Researcher: The target is a tetratricopeptide repeat protein.

Target sequence: MRYEEFLSRYKDAYGAWELGTGDPRTALTALAELVPQIDDPDRQQTAIFLLGEWEAELSPETQERMSRASAVVADAQGASGSTEERIEQAEAAMRQVTAIAQETTDESEQYTLLALNEPLALLVDSWRAEP

Starting minibinder: DLAILRRIFSELFKEFEENGIGSYEEALRLLRKIVRRARKINGDEDYWIQIERNAERILRVLFRNWLRRQFRRQ

Here is the predicted structure of the unmutated complex.
């Protein structure tokens, strides 16, 4: 099978799980059966990586860290007060997200958690640019 | 890198400000368009798969909280 067909099925299944539909374990099993049918060995390795990353996201520890980090980001986005107070709250939130990312030794999980700081950094940059 | 995610979300936030986004499906469609446009400029497929996955994950986080935290009558 062509890698592009595999990738389309992967993205559909992953998106369904994100929207709260479908069973991710069933989808991972079905997709894993397709991997040997991919013609290109380098693309097979990419497929193995994508499925492994998704399976790691199903870990209760990863979901718990993501939940805490997401709540930290949400609270900082909704912060009120002076511009300086909002910047301080966002920077404190970024430190909290970083600390949560440091609870794991899995580099992919760390990257996923640290990526949540990007919206906070945008808020801080925007607020600092205000007169 | 994390810098490219920041640029993607900067563009997304501008679109939200200018046009308003009423649903997750609209936001996701727009995010995917932004990523595809950036990908045409810089072409490592494996890199862009990871960037797209992380961008969509971040959007899921933001969208769940955006409605509750409000853009205050955007």
């Amino acid at each position: 099978m062509r890698y592009e067909e595999f990738l389309s099925r992967y993205k559909d299944a992953y998106g369904a799980w994100e929207l709260g539909t479908g069973d991710p374990r069933t989808a991972l099993t079905a997709l894993a059966e397709l991997v040997p049918q991919i013609d290109d060995p380098d693309r097979q390795q990419t497929a193995i990586f994508l499925l492994g990353e998704w399976e790691a996201e199903l870990s209760p520890e990863t979901q718990e860290r993501m939940s805490r980090a997401s709540a930290v980001v949400a609270d900082a986005q909704g912060a009120s007060g002076s511009t300086e107070e909002r910047i301080e709250q966002a920077e404190a939130a970024m430190r909290q997200v970083t600390a949560i990312a440091q609870e794991t030794t899995d580099e992919s999980e760390q990257y996923t958690l640290l990526a949540l700081n990007e919206p906070l950094a945008l808020l801080v940059d925007s607020w600092r640019a205000e007169p | 890198d994390l810098a490219i995610l920041r640029r993607i979300f900067s563009e997304l936030f501008k679109e939200f400000e200018e046009n308003g986004i009423g649903s997750y499906e609209e936001a996701l469609r727009l995010l995917r368009k932004i990523v595809r446009r950036a990908r045409k400029i810089n072409g490592d497929e494996d890199y862009w798969i990871q960037i797209e996955r992380n961008a969509e994950r971040i959007l899921r986080v933001l969208f769940r909280n955006w409605l509750r935290r409000q853009f205050r009558r955007q």

All structures and effects here are computed, by comparing predicted interfaces, and none is measured.

The first step makes two swaps in the binder, F13→Y and L62→N. What happens?

Modeller: Predicted affinity is far lower, and the starting design stays. Binder F13 lies against the target's P119 and L122, and binder L62 also meets P119. The variant has no reliable placement on the target. Polar groups probably suit this nonpolar patch poorly, though the two effects can't be separated.

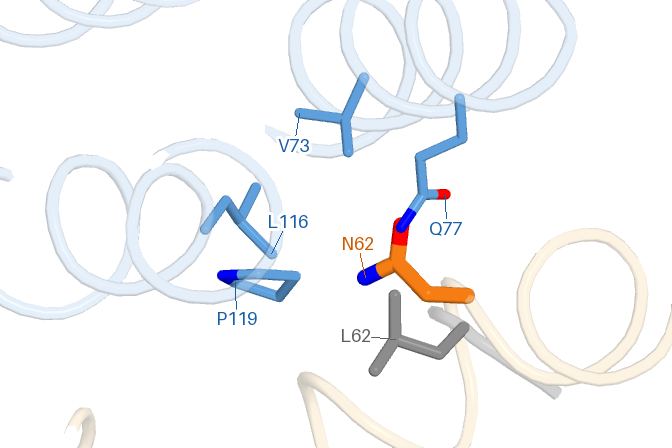
L62→N near target V73, Q77, L116 and P119, with the old side chain gray, the new one orange and the target's residues blue. Throughout, dashed lines are the polar contacts of just the one model drawn; the description keeps to bonds found in a majority of the models.

Researcher: What about D1→N, at the start of the binder?

Modeller: This is expected to enhance affinity, and it becomes the best design so far. The aspartate only grazes the target's Y111, whereas the asparagine rests against it, perhaps because an uncharged group sits more easily by the ring. Elsewhere, binder R57 gains a salt bridge to target E18, and binder R53 reaches target Y14.

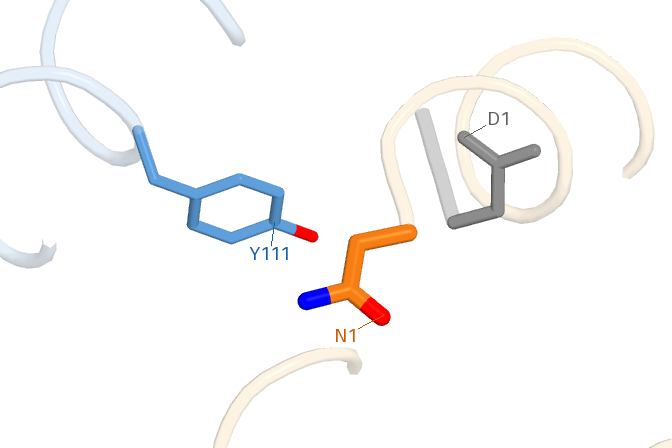
D1→N beside target Y111.

Researcher: With N1 in place, how does R60→H in the binder's third helix fare?

Modeller: Predicted binding is much weaker, so R60 stays. The arginine lies along the target's E18 and L19, and with histidine the complex can't be modelled with confidence. A shorter, mostly uncharged side chain is plausibly a poor substitute beside a glutamate.

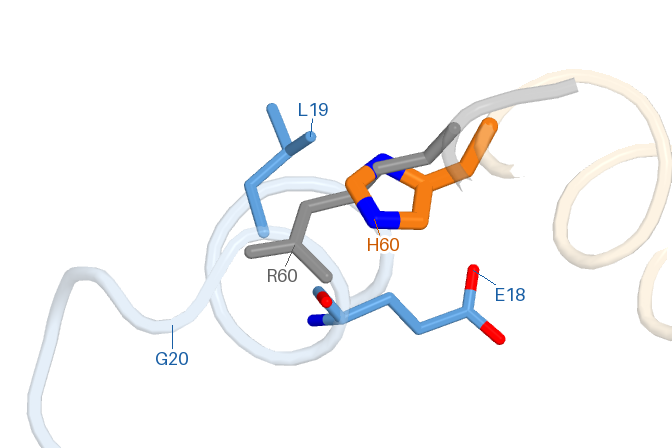
R60→H with target E18, L19 and G20.

Researcher: The next step combines N54→T and E56→R on that helix.

Modeller: Predicted affinity is higher, and both swaps are kept. Binder residue 54 touches target Y111 before and after. Binder E56 has no lasting partner, while R56 forms a salt bridge with target E18. Turning a negative charge positive near that glutamate is a likely help, but neither swap is seen alone. Meanwhile, binder R57 gives up its bonds to target E18 and Y14, and binder E52 loses its salt bridge to target K11.

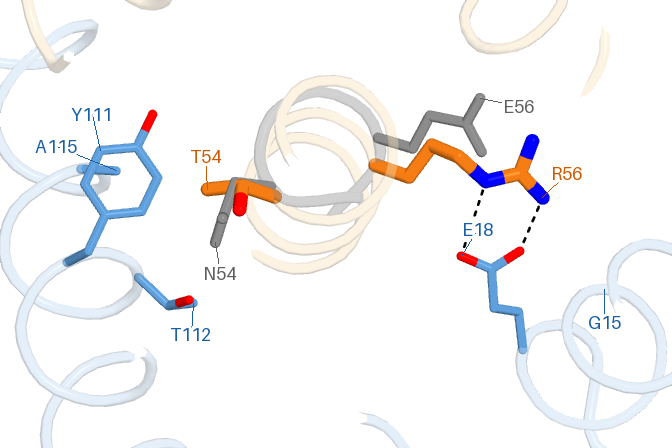
N54→T and E56→R among target G15, E18, Y111, T112 and A115.

Researcher: What does F13→M do in the binder's first helix?

Modeller: It is predicted to be deleterious and is dropped. Phenylalanine spans the target's P119 and L122, but methionine holds only L122, and binder W66 loses touch with target L123. Being nonpolar seems insufficient here, and the broad ring probably covers the patch better.

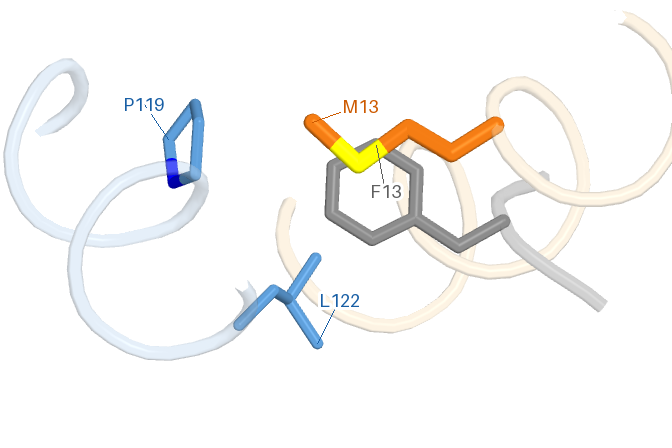
F13→M with target P119 and L122.

Researcher: And I49→L, on the third helix?

Modeller: That one is predicted to be neutral, so I49 remains. Isoleucine touches target L7 and L50, and leucine only L7. New contacts elsewhere, including binder Y24 and E25 against target L19, may offset the loss.

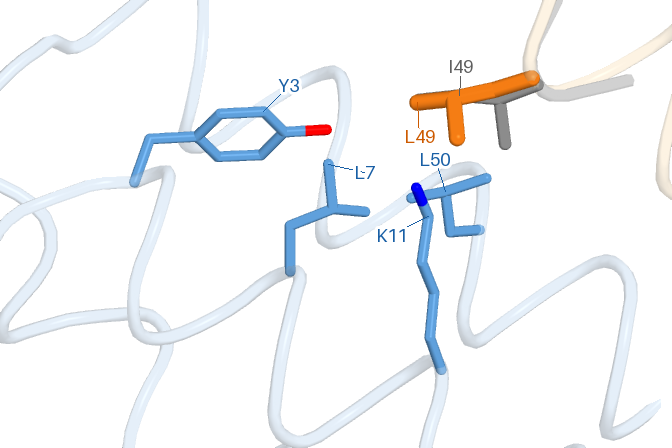
I49→L near target Y3, L7, K11 and L50.

Researcher: What comes of R56→P?

Modeller: Predicted affinity falls sharply, and the arginine is retained. Binder R56 pairs with target E18, while the proline variant finds no dependable binding position. Proline removes the charge and lacks the backbone NH needed for a helical hydrogen bond, so it may also distort the helix carrying much of the interface.

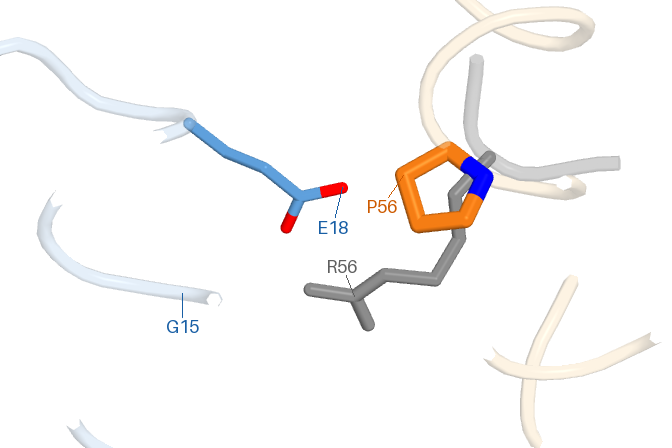
R56→P near target G15 and E18, with the variant laid onto the earlier design's pose.

Researcher: How do I58→A and L62→M work out together?

Modeller: The pair is expected to reduce affinity, and neither carries forward. Binder I58 nestles against target A115, L116 and P119, while alanine only skims the first two. Binder M62 keeps leucine's contact with P119 and adds target Q77, including a hydrogen bond involving the backbone. The space left by alanine is a plausible cost, though methionine could share the blame.

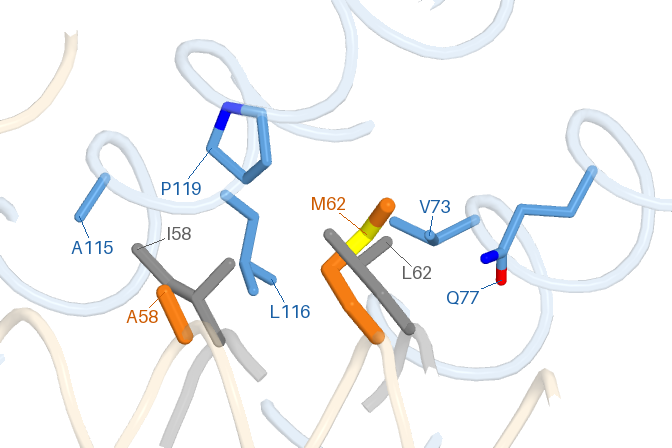
I58→A and L62→M with target V73, Q77, A115, L116 and P119.

Researcher: Next come E45→L and R57→Q.

Modeller: Predicted binding is weaker, leaving the best design so far unchanged. Binder E45 forms a salt bridge with target R43, whereas leucine touches target L7. Binder R57 forms one with target E57. Glutamine hydrogen-bonds to that glutamate and to target T112, but has no charge. The new contacts apparently don't repay the lost charge pairs, although I can't say which swap matters more.

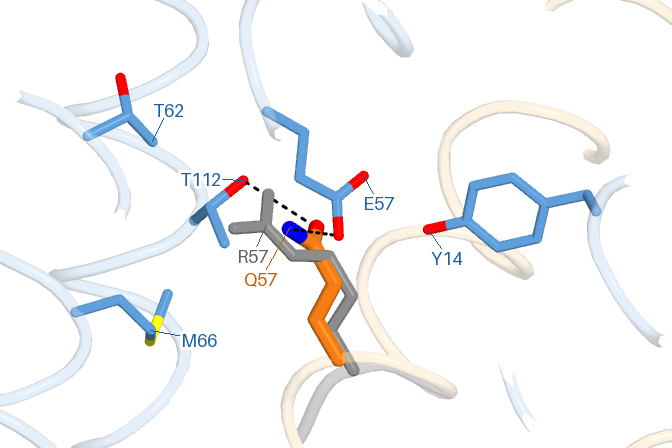
R57→Q with target Y14, E57, T62, M66 and T112.

Researcher: What about two tyrosines, L2→Y and V61→Y?

Modeller: Together they are expected to enhance affinity, giving a new best design so far. Binder Y2 covers the same target residues as leucine: Y111, L114, A115 and E118. Binder V61 touches target S70 and L116, while Y61 lies across M66, S67 and S70. The binder's second helix also comes in, with Y24 and E25 on target L19 and L28 on target E18. Larger rings may cover these surfaces more fully, but the credit belongs to the pair.

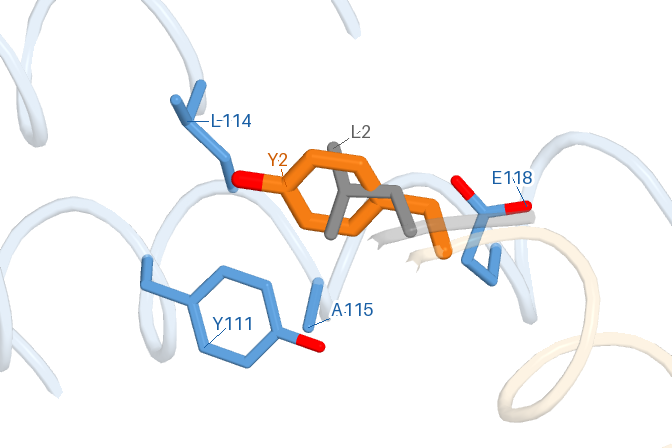
L2→Y with target Y111, L114, A115 and E118.

Researcher: On that design, what is the effect of R6→K with R73→L?

Modeller: Predicted affinity is much lower, and both are discarded. Binder R6 rests on target E118 and L122 and forms a salt bridge with E118. Lysine still touches both and adds target A121, but its salt bridge shifts to target D125. Binder residue 73 has no persistent target contact either way. The arginine's pairing with E118 may matter, yet the contacts don't readily explain so large a drop.

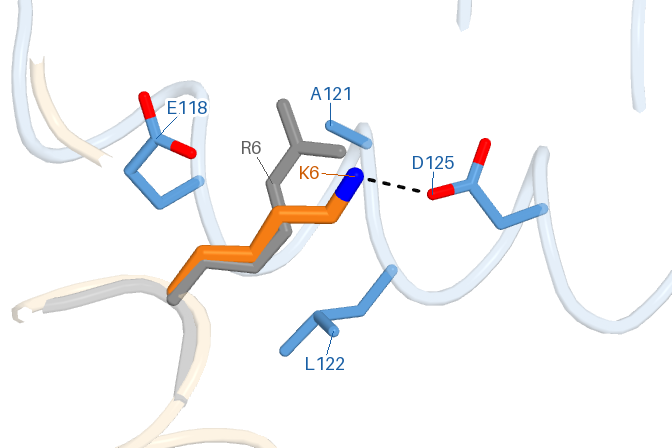
R6→K with target E118, A121, L122 and D125.

Researcher: And F9→L with R69→D?

Modeller: Predicted binding is about the same, so neither is adopted. Binder F9 only brushes target L122, while leucine settles on P119. Binder residue 69 stays marginal, grazing target A74 as arginine and Q77 as aspartate. Small gains and losses elsewhere seem to cancel.

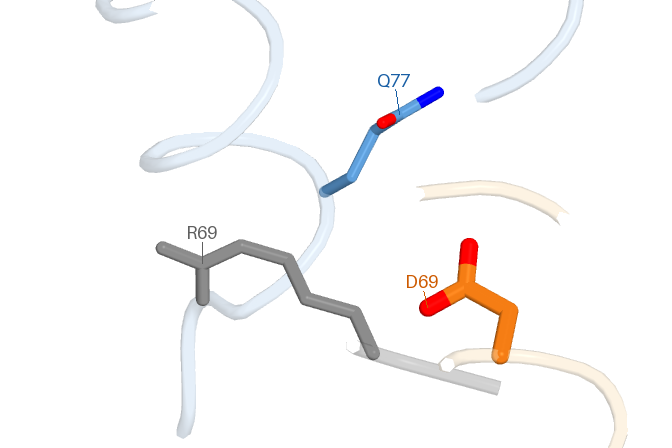
R69→D near target Q77, with the old binder laid onto the new pose.

Researcher: Position 54 changes again, with T54→M.

Modeller: This is predicted to be strongly deleterious, and threonine stays. Methionine keeps the contacts with target Y111 and T112 and adds A115. However, binder R57 loses its salt bridge to target E57 and its hydrogen bond to T112, and now meets target M66. The longer side chain may crowd that arginine out of place, which would fit both asparagine and threonine being accommodated here.

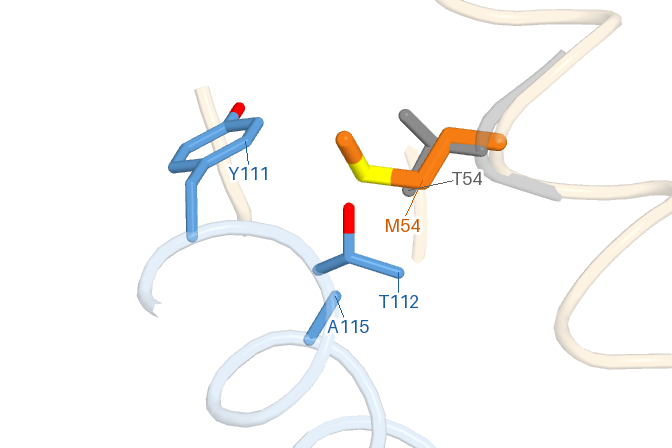
T54→M with target Y111, T112 and A115.

Researcher: What does L67→I do, in the binder's fourth helix?

Modeller: Predicted binding is stronger, and the swap is kept. Neither side chain has a consistent contact with the target, so the effect is presumably indirect. The neighbouring binder W66 gains target V73 and Q77, and binder F9 gains target P119, while binder N65 lets go of target S70 and A74.

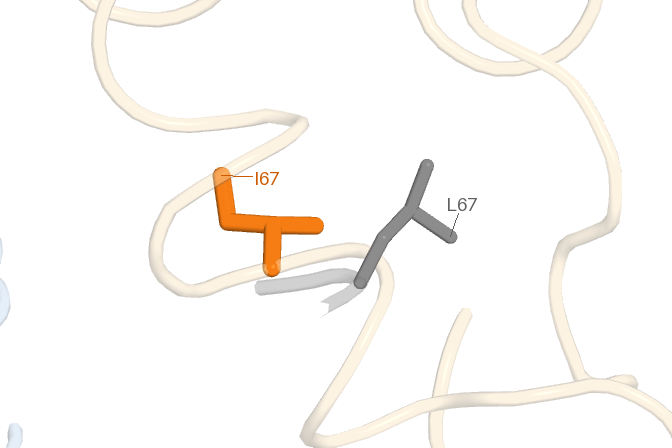
L67→I, with the old binder laid onto the new pose and no target residue close enough to draw.

Researcher: How about Q50→R and N65→H?

Modeller: The pair leaves predicted affinity essentially unchanged and isn't taken up. Binder R50 keeps glutamine's contact with target F49 and adds a salt bridge to target E53. Binder H65 sits against target A74, which asparagine hardly reaches. But binder F9 and L62 lose target P119, and binder Y61 loses target S70, possibly cancelling those gains.

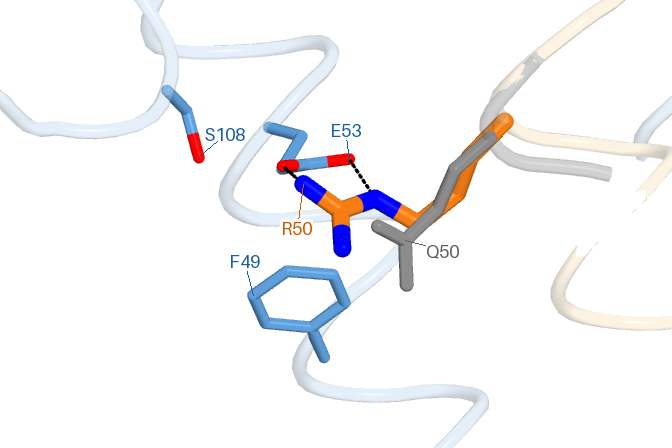
Q50→R with target F49, E53 and S108.

Researcher: And Y24→F with R72→L?

Modeller: Predicted affinity is higher, and both swaps are carried forward. Binder Y24 touches target L19, while phenylalanine touches both L19 and E18. Binder R60 also gains a salt bridge to E18. Losing the hydroxyl may let the ring settle closer. Binder residue 72 stays clear of any regular target contact, but an indirect contribution can't be excluded.

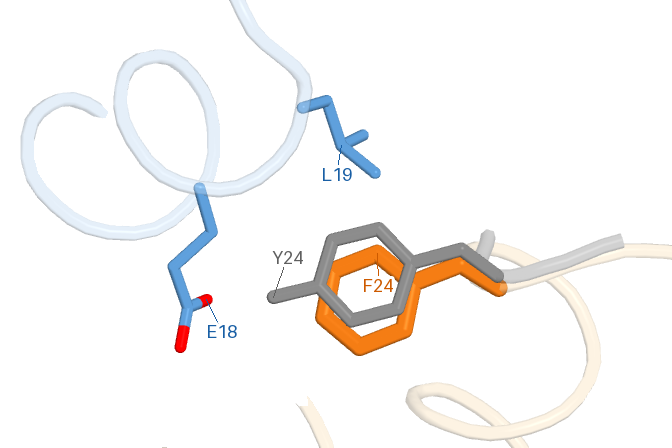
Y24→F with target E18 and L19.

Researcher: Which design is best overall?

Modeller: The one from that step, with predicted binding far stronger than at the start and a confidently modelled interface. It carries D1→N, L2→Y, Y24→F, N54→T, E56→R, V61→Y, L67→I and R72→L.

Final sequence: NYAILRRIFSELFKEFEENGIGSFEEALRLLRKIVRRARKINGDEDYWIQIERTARRILRYLFRNWIRRQFLRQ

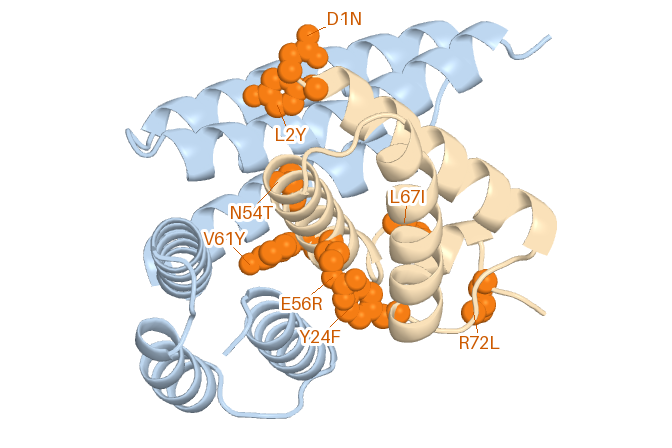
The whole final complex, with the target pale blue, the binder pale orange and side chains that differ from the start as orange spheres.

Researcher: So what does this target want from a binder?

Modeller: The predictions favor nonpolar cover for the target's A115, L116, P119 and L122, supplied by binder F13, I58 and L62. Around that, they favor aromatic rings: binder Y2 by target Y111, Y61 by target M66 and S70, and F24 by target E18 and L19, though each arrives with another swap. Binder W66 extends the cover to target V73 and L123.

They also favor arginines facing the target's glutamates: binder R56 and R60 at target E18, R57 at target E57, and R6 at target E118. Binder position 54 seems to need a compact side chain such as threonine, while position 49 accepts isoleucine or leucine.

The clearest things to avoid, on these predictions, are methionine at binder 13 or 54, histidine at 60 and proline at 56. Paired swaps also caution against adding polarity over target P119, shrinking binder I58, or replacing binder R6 or R57.